# Side-chain replacements in an antibody Fv modelled against RNA polymerase subunit alpha

The surface covered by the binder is a largely helical face of DNA-directed RNA polymerase subunit alpha from Caballeronia, together with the loops that border it. It mixes hydrophobic side chains with acidic and basic ones. The target sequence used here may represent a single domain of the protein.

Target sequence: MSEEQEPRPRPTRAALHLPRRICNALDRDGLRTIDQLLQVDREHLRTLPGLGPGSVTEIEVALALYGLALKDGGPNE

Starting Fv, heavy and light variable domains: VH: QVQLVQSGAEVKKPGASVKVSCKASGYNFTNYFMHWVRQAPGQRPEWMGWIASDPSYIKYSQKFQDRVNLTRDTSASTVFMELINLRFEDTAIYYCIRQTGNAPWGQGTLVTVSS VL: EIVLTQSPLSLPVTLGQPASISCRSSQDFPNIFGYILLNWFQQRPGQSPRRLIYKAEDLDSGVPDRFSGSGSGTDFTLRISRVEAEDIGVYYCMQSQIYPYTFGQGTRLEIK

Predicted structure:
Amino acid sequence: MSEEQEPRPRPTRAALHLPRRICNALDRDGLRTIDQLLQVDREHLRTLPGLGPGSVTEIEVALALYGLALKDGGPNE
Amino acid sequence: QVQLVQSGAEVKKPGASVKVSCKASGYNFTNYFMHWVRQAPGQRPEWMGWIASDPSYIKYSQKFQDRVNLTRDTSASTVFMELINLRFEDTAIYYCIRQTGNAPWGQGTLVTVSS
Amino acid sequence: EIVLTQSPLSLPVTLGQPASISCRSSQDFPNIFGYILLNWFQQRPGQSPRRLIYKAEDLDSGVPDRFSGSGSGTDFTLRISRVEAEDIGVYYCMQSQIYPYTFGQGTRLEIK
């Protein structure tokens, strides 16, 4: 019988406590995990339907509370 | 080139306040959070807080939250850190830092609290 | 608050020789998302700090590859494979996992 299975770190987006509207938009674009979210920049998020002008900031603030940030944008950002 | 240019050194008496400015250039100011860190002589750096691109979102270190106020002025591309009720222990170099993977720092502002 | 304890606090080295700096944390890494948000900074005399290493092991852009970071749990190490004169300064570990962000007390690297 298996003795011990160490809990794996899980980059789950749920711990960010984002509003359902934002979660739905991220899900639609396939950004379901923290790892996936960290692979896109703010310009990409600005293009998603259902994300208003303040929604990208809400995502960035939620990430910042855990010391994380979106991917850096292009050289002119 | 990204530049963060801070206001000049200040000498203040205990009980006064100081407001340090950090003027940004070379990037889209409204896309980035700004952090503040200070370093007193002979001591480790201390993180003071950040202000988001939307100035309504601010996070303070609990140590400073009753005395520090962070603001930003988008029309001037400038972030401000105000520290009130100054004490001798507040003598330090204060730095603004843009939040990114390579996080550029301002040149620092020496604040000296002296009677 | 996470306390970071560095050792040694003073590290005299001979040019061309390796150097190693230890940082111990009062709390475990990684965070709940599986990231190890431990950073290493260099502060040369009279200059503002610059970051060398982030996420325990990742070199920042422009940092020479003679610098490396390692560690897990509560124990972390910064290594310099061959010390050069420009490496004189104070080195800090820093965590961005739990507010407030905190720094170690620093390790002063000096050439013998």

Residues are numbered sequentially along each chain, without an antibody numbering scheme. Binder residues are marked heavy or light, and all others belong to the target. Every structure and outcome below is a computational prediction, and none has been tested in the laboratory.

In the starting model, heavy Phe33, Trp50 and Tyr57 lie along the target helix bearing Thr57, Glu60, Val61 and Ala64. Light Ile32, Phe33, Tyr35 and Leu37 cover a neighbouring patch around target Ile34, Leu38, Tyr66 and Leu68. Each step is compared with the parent sequence, meaning the best design up to that point.

## 1. Heavy p.Ser53His

Heavy p.Ser53His, in CDR-H2, comes out ahead in the prediction. The serine only grazes target Arg42, Thr57 and Glu60, whereas histidine rests against them and hydrogen-bonds to Arg42 and Glu60. Its larger ring, able to donate and accept hydrogen bonds, probably suits this site of mixed charge. Heavy Asn28 also gains contact with target Glu77. The replacement enters the parent sequence.

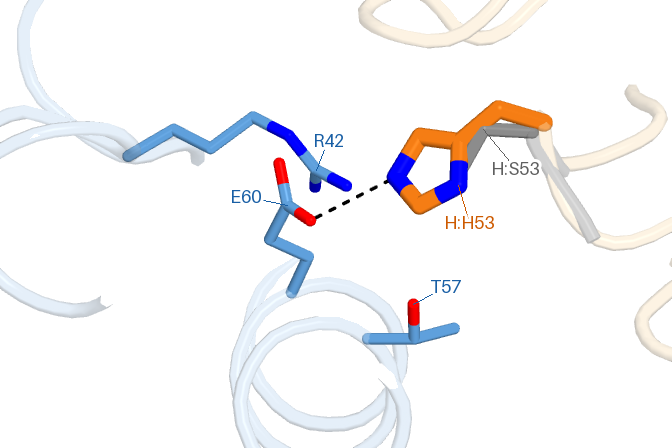
Heavy p.Ser53His beside target Arg42, Thr57 and Glu60, with the old side chain in gray, the new one in orange and target residues in blue. The close-ups each come from a single predicted structure, whose polar contacts are dashed; the text goes by what most predictions agree on, which may be fewer bonds.

## 2. Light p.Tyr35Trp

With light p.Tyr35Trp in CDR-L1, the modelled interface deteriorates sharply. Tyrosine lies against target Ile34, Leu38 and Leu68 and hydrogen-bonds to Asp35. Tryptophan still touches the leucines and Asp35, but loses that bond and the Ile34 contact, suggesting that extra bulk cannot substitute for a well-placed hydroxyl. Elsewhere, light Tyr101 gains a hydrogen bond to the target Ala64 backbone, and heavy His53 loses its bond to target Arg42. The parent sequence is kept.

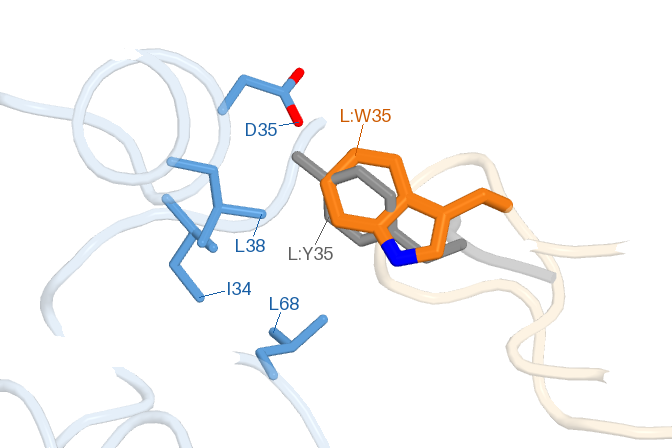
Light p.Tyr35Trp with target Ile34, Asp35, Leu38 and Leu68.

## 3. Heavy p.His53Pro

Heavy p.His53Pro is predicted to weaken binding and is not adopted. The histidine's contacts with target Arg42, Thr57 and Glu60 shrink to a marginal touch on Arg42, and heavy Asn28 loses its contact and backbone hydrogen bond with target Glu77. Proline is short and lacks a polar side-chain group, which probably leaves it unable to span this site.

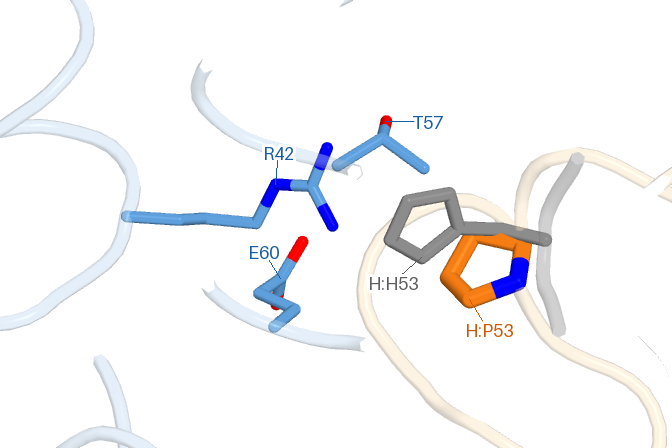
Heavy p.His53Pro with target Arg42, Thr57 and Glu60.

## 4. Heavy p.Asn28Asp / light p.Tyr35Phe

The pair heavy p.Asn28Asp / light p.Tyr35Phe comes out behind in the prediction, so the parent sequence stands. In CDR-H1, heavy Asn28 touches target Glu77 and shares a backbone hydrogen bond with it. Aspartate holds no lasting contact, perhaps because like charges repel. Light Phe35 preserves the hydrophobic contacts of the tyrosine but cannot hydrogen-bond to target Asp35. Heavy Tyr32 meanwhile gains a bond to target Asp72. This step alone cannot apportion the loss between the replacements.

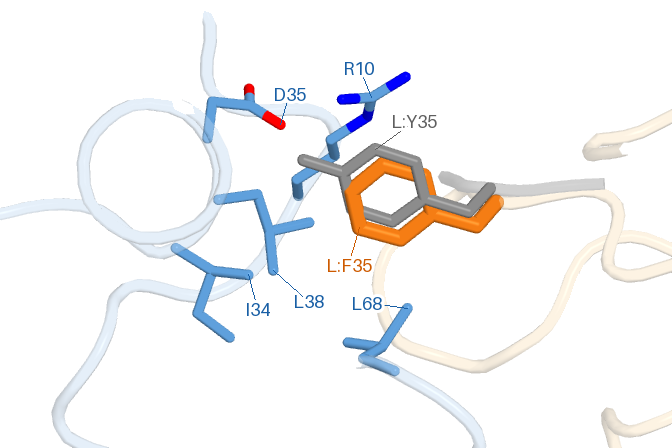
Light p.Tyr35Phe with target Arg10, Ile34, Asp35, Leu38 and Leu68.

## 5. Heavy p.Tyr57Leu

The CDR-H2 replacement heavy p.Tyr57Leu is predicted to be severely damaging and is discarded. Tyrosine lies across target Thr57 and Val61, but with leucine the binder cannot be placed reliably, so there are no new contacts to interpret. The broad aromatic ring may cover this part of the helix in a way that a branched side chain cannot.

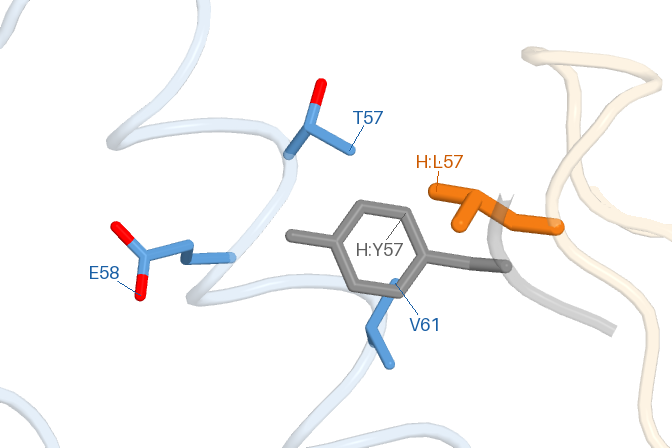
Heavy p.Tyr57Leu with target Thr57, Glu58 and Val61.

## 6. Light p.Tyr101Phe

With light p.Tyr101Phe in CDR-L3, the modelled interface improves. The tyrosine merely brushes target Ala64 and Gly67, and the phenylalanine, which lacks the hydroxyl, brushes only Gly67. These faint contacts do not explain the gain. The replacement is carried forward alongside heavy His53.

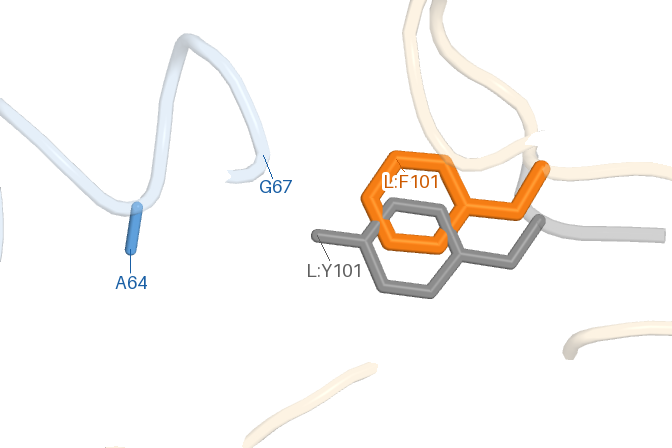
Light p.Tyr101Phe with target Ala64 and Gly67.

## 7. Heavy p.Asn31Arg

Heavy p.Asn31Arg, in CDR-H1, is predicted to be damaging, and asparagine is retained. Both side chains lie against target Arg42, but only asparagine hydrogen-bonds to it. Arginine instead forms salt bridges with target Glu43 and Glu77. These apparently fail to offset the lost bond or the cost of placing another positive charge beside Arg42.

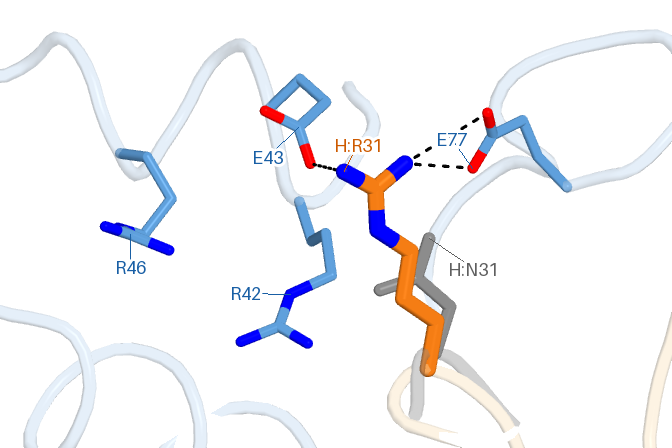
Heavy p.Asn31Arg with target Arg42, Glu43, Arg46 and Glu77.

## 8. Heavy p.Tyr32Phe

Heavy p.Tyr32Phe is predicted to be tolerated, leaving the design about level with the parent sequence. This CDR-H1 tyrosine leans on Glu77, the last residue of the target sequence, while phenylalanine makes no persistent target contact. That interaction therefore seems to contribute little. The parent sequence keeps its tyrosine.

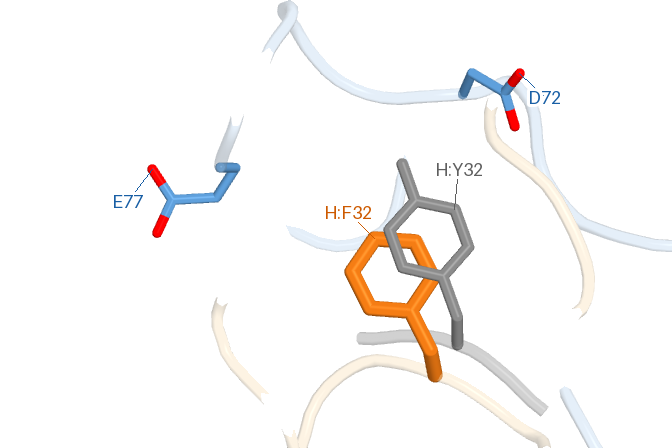
Heavy p.Tyr32Phe with target Asp72 and Glu77.

## 9. Heavy p.Gly101Arg / light p.Phe101Leu

Together, heavy p.Gly101Arg / light p.Phe101Leu are predicted to strengthen binding. In CDR-H3, the glycine offers only a backbone hydrogen bond to target Asp72. Arginine keeps that bond, lies against Asp72, forms a salt bridge with it and hydrogen-bonds to the backbone of Gly73 and Gly74. A long cationic side chain plausibly suits this acidic, glycine-rich loop.

Light Leu101 gives up the phenylalanine's faint touch on target Gly67, and light Phe33 loses contact with target Pro11. The arginine makes the more visible change, but neither replacement is tested alone, so the gain belongs to the pair. Both enter the parent sequence.

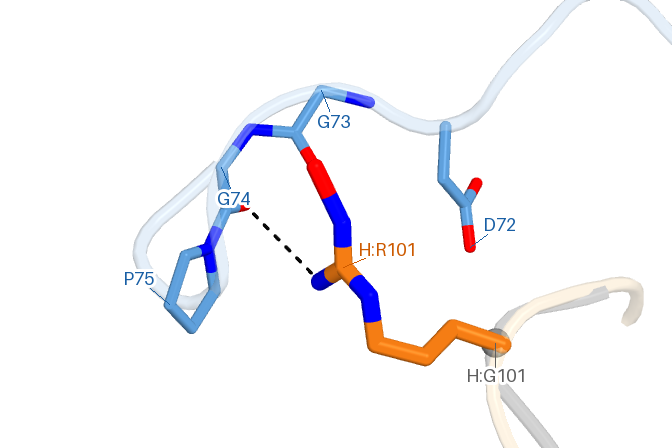
Heavy p.Gly101Arg with target Asp72, Gly73, Gly74 and Pro75.

## 10. Heavy p.Arg101Lys / light p.Tyr99Phe

After heavy p.Arg101Lys / light p.Tyr99Phe, the modelled interface deteriorates, and neither replacement is kept. Lysine still touches target Asp72 and bonds to the Gly73 and Gly74 backbone, but the salt bridge and backbone hydrogen bond with Asp72 disappear. In CDR-L3, light Phe99 stays against target Leu65 but lacks the hydroxyl that bonds to the Ala64 backbone. Light Phe33 regains contact with target Pro11. The polar losses at either site, or both, could account for the decline.

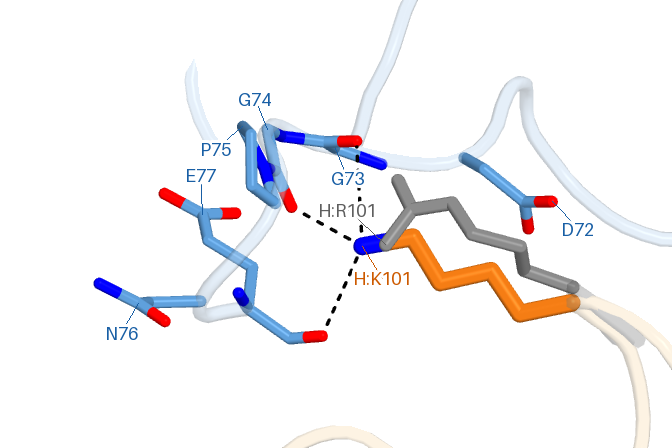
Heavy p.Arg101Lys with the target segment from Asp72 to Glu77.

## 11. Heavy p.Tyr57Arg

Heavy p.Tyr57Arg comes out far behind in the prediction and is dropped. The parent's ring covers target Thr57 and Val61, whereas the arginine variant yields no dependable arrangement of the complex. Since leucine behaves similarly, neither hydrophobicity nor length alone appears sufficient, and the tyrosine's flat shape may be what matters.

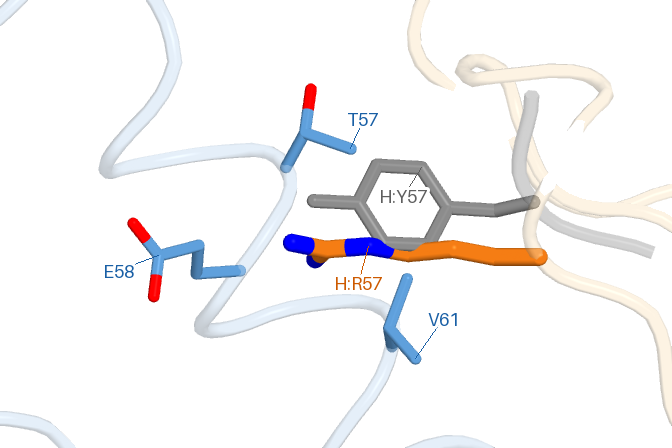
Heavy p.Tyr57Arg with target Thr57, Glu58 and Val61.

## 12. Light p.Tyr35Phe

Made on its own, light p.Tyr35Phe is predicted to weaken binding. The ring still meets target Leu38 and Leu68, but the hydrogen bond to Asp35 is gone. Added contacts of heavy His53 with target Arg42 and of light Phe33 with target Pro11 do not compensate. Because only the hydroxyl is removed, this step points to the value of the Asp35 bond, which tryptophan also loses. Tyrosine stays.

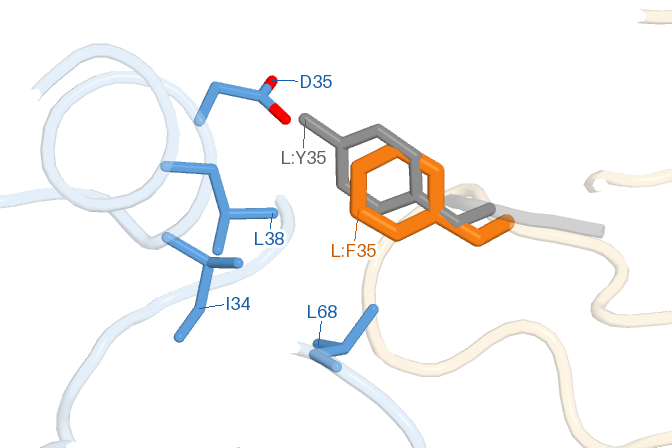
Light p.Tyr35Phe with target Ile34, Asp35, Leu38 and Leu68.

## 13. Light p.Leu37Gly

Light p.Leu37Gly, in CDR-L1, is predicted to be highly damaging and is set aside. Leucine sits against target Gly67 and Leu68, while glycine has no stable contact. Light Phe33 also loses target Ala15, and the hydrogen bonds from light Tyr35 to target Asp35 and from heavy Thr100 to target Asp72 disappear. Heavy His53 and light Ile32 gain contacts with target Arg42 and Pro11, respectively. Such scattered changes suggest that the leucine helps seat the whole Fv.

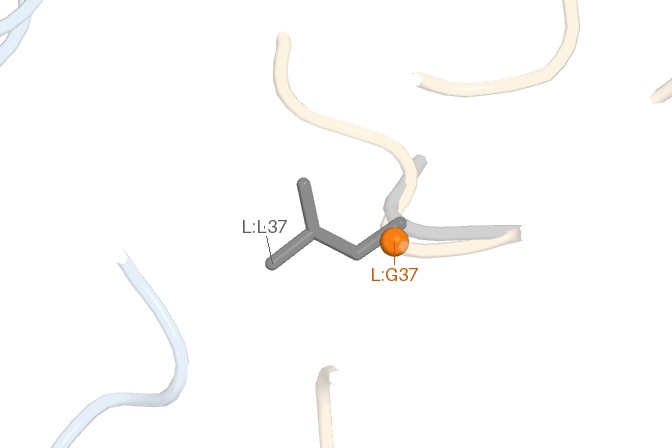
Light p.Leu37Gly, with the parent binder superimposed on the new pose and no target residues drawn.

## 14. Heavy p.Phe33Tyr

Heavy p.Phe33Tyr is predicted to weaken binding greatly, leaving the parent sequence unchanged. This CDR-H1 phenylalanine nestles against target Glu60, Val61 and Ala64. With tyrosine, the position of the binder becomes too uncertain to assign contacts. One possible reason is that the site offers neither room nor a partner for the added hydroxyl.

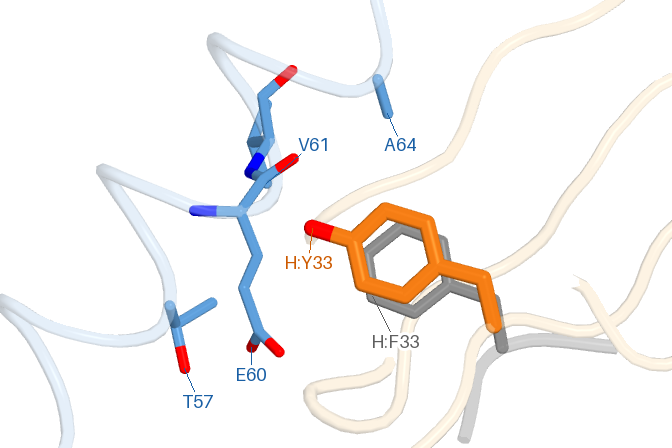
Heavy p.Phe33Tyr with target Thr57, Glu60, Val61 and Ala64.

## 15. Light p.Tyr99His

With light p.Tyr99His, the modelled interface deteriorates markedly, and tyrosine is retained. Both rings touch target Leu65, but the hydrogen bond moves from the backbone of Ala64 to that of Leu65. The shorter, more polar histidine may fit the end of the helix less well, although this modest change hardly explains so large a loss.

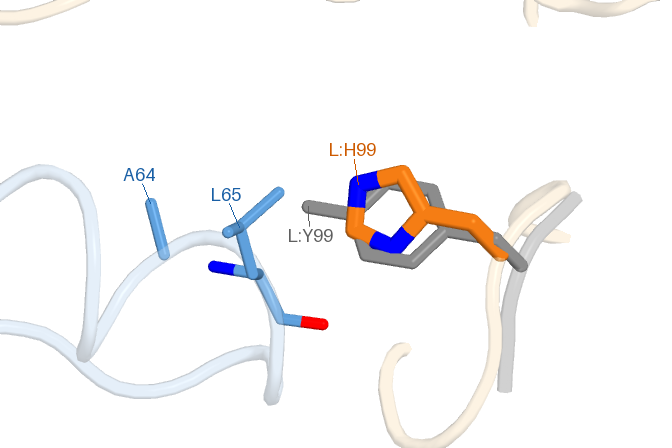
Light p.Tyr99His with target Ala64 and Leu65.

## 16. Light p.Leu37Tyr

Light p.Leu37Tyr falls far behind in the prediction and is not carried forward. Leucine fits against target Gly67 and Leu68, whereas no trustworthy binding geometry emerges with tyrosine. Taken with the glycine variant, this suggests a space that needs filling but cannot accept a large aromatic ring.

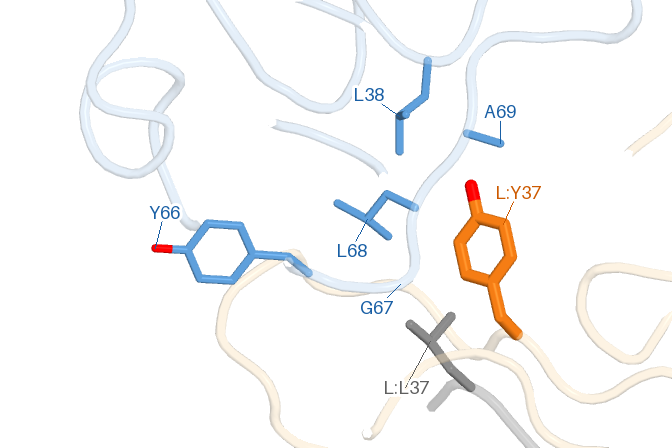
Light p.Leu37Tyr with target Leu38, Tyr66, Gly67, Leu68 and Ala69.

## The resulting design

The best design is the one produced in step 9, which differs from the start by heavy p.Ser53His / heavy p.Gly101Arg / light p.Tyr101Leu. It comes out far ahead of the starting Fv in the prediction, and its interface is modelled with confidence. Heavy His53 keeps its contact with target Thr57 and its hydrogen bond to Glu60, though not its earlier bond to Arg42.

Final Fv: VH: QVQLVQSGAEVKKPGASVKVSCKASGYNFTNYFMHWVRQAPGQRPEWMGWIAHDPSYIKYSQKFQDRVNLTRDTSASTVFMELINLRFEDTAIYYCIRQTRNAPWGQGTLVTVSS VL: EIVLTQSPLSLPVTLGQPASISCRSSQDFPNIFGYILLNWFQQRPGQSPRRLIYKAEDLDSGVPDRFSGSGSGTDFTLRISRVEAEDIGVYYCMQSQIYPLTFGQGTRLEIK

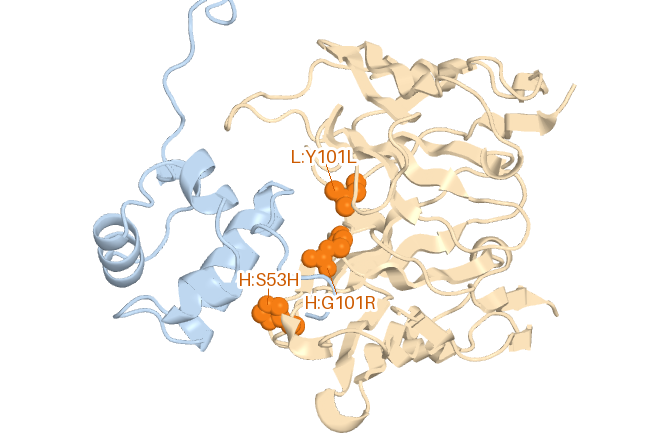
The whole final complex, with the target in pale blue, the binder in pale orange and side chains that differ from the start as orange spheres.

## What this target asks of a binder

The predictions favor a closely fitted hydrophobic centre. Heavy Phe33 and Tyr57 supply aromatic rings along the target helix from Thr57 to Ala64, accompanied by the untested heavy Trp50, while light Leu37 places a medium-sized aliphatic side chain against target Gly67 and Leu68. Tyrosine is preferred at light 35 and light 99, where it combines packing with hydrogen bonds to target Asp35 and the Ala64 backbone, respectively.

Around that centre, the models favor polar side chains that reach a matching partner: histidine at heavy 53 for target Glu60, and asparagine at heavy 31 beside target Arg42. Arginine at heavy 101, facing the target Asp72 loop, is favored in combination with leucine at light 101. Neither light 101 nor heavy 32 appears to need a tyrosine hydroxyl.

The predictions argue against leucine or arginine at heavy 57, an added hydroxyl at heavy 33, large size changes at light 37 and exchanging the tyrosines at light 35 and light 99 for other rings. They also disfavor proline at heavy 53 and arginine at heavy 31, even though the latter forms new salt bridges.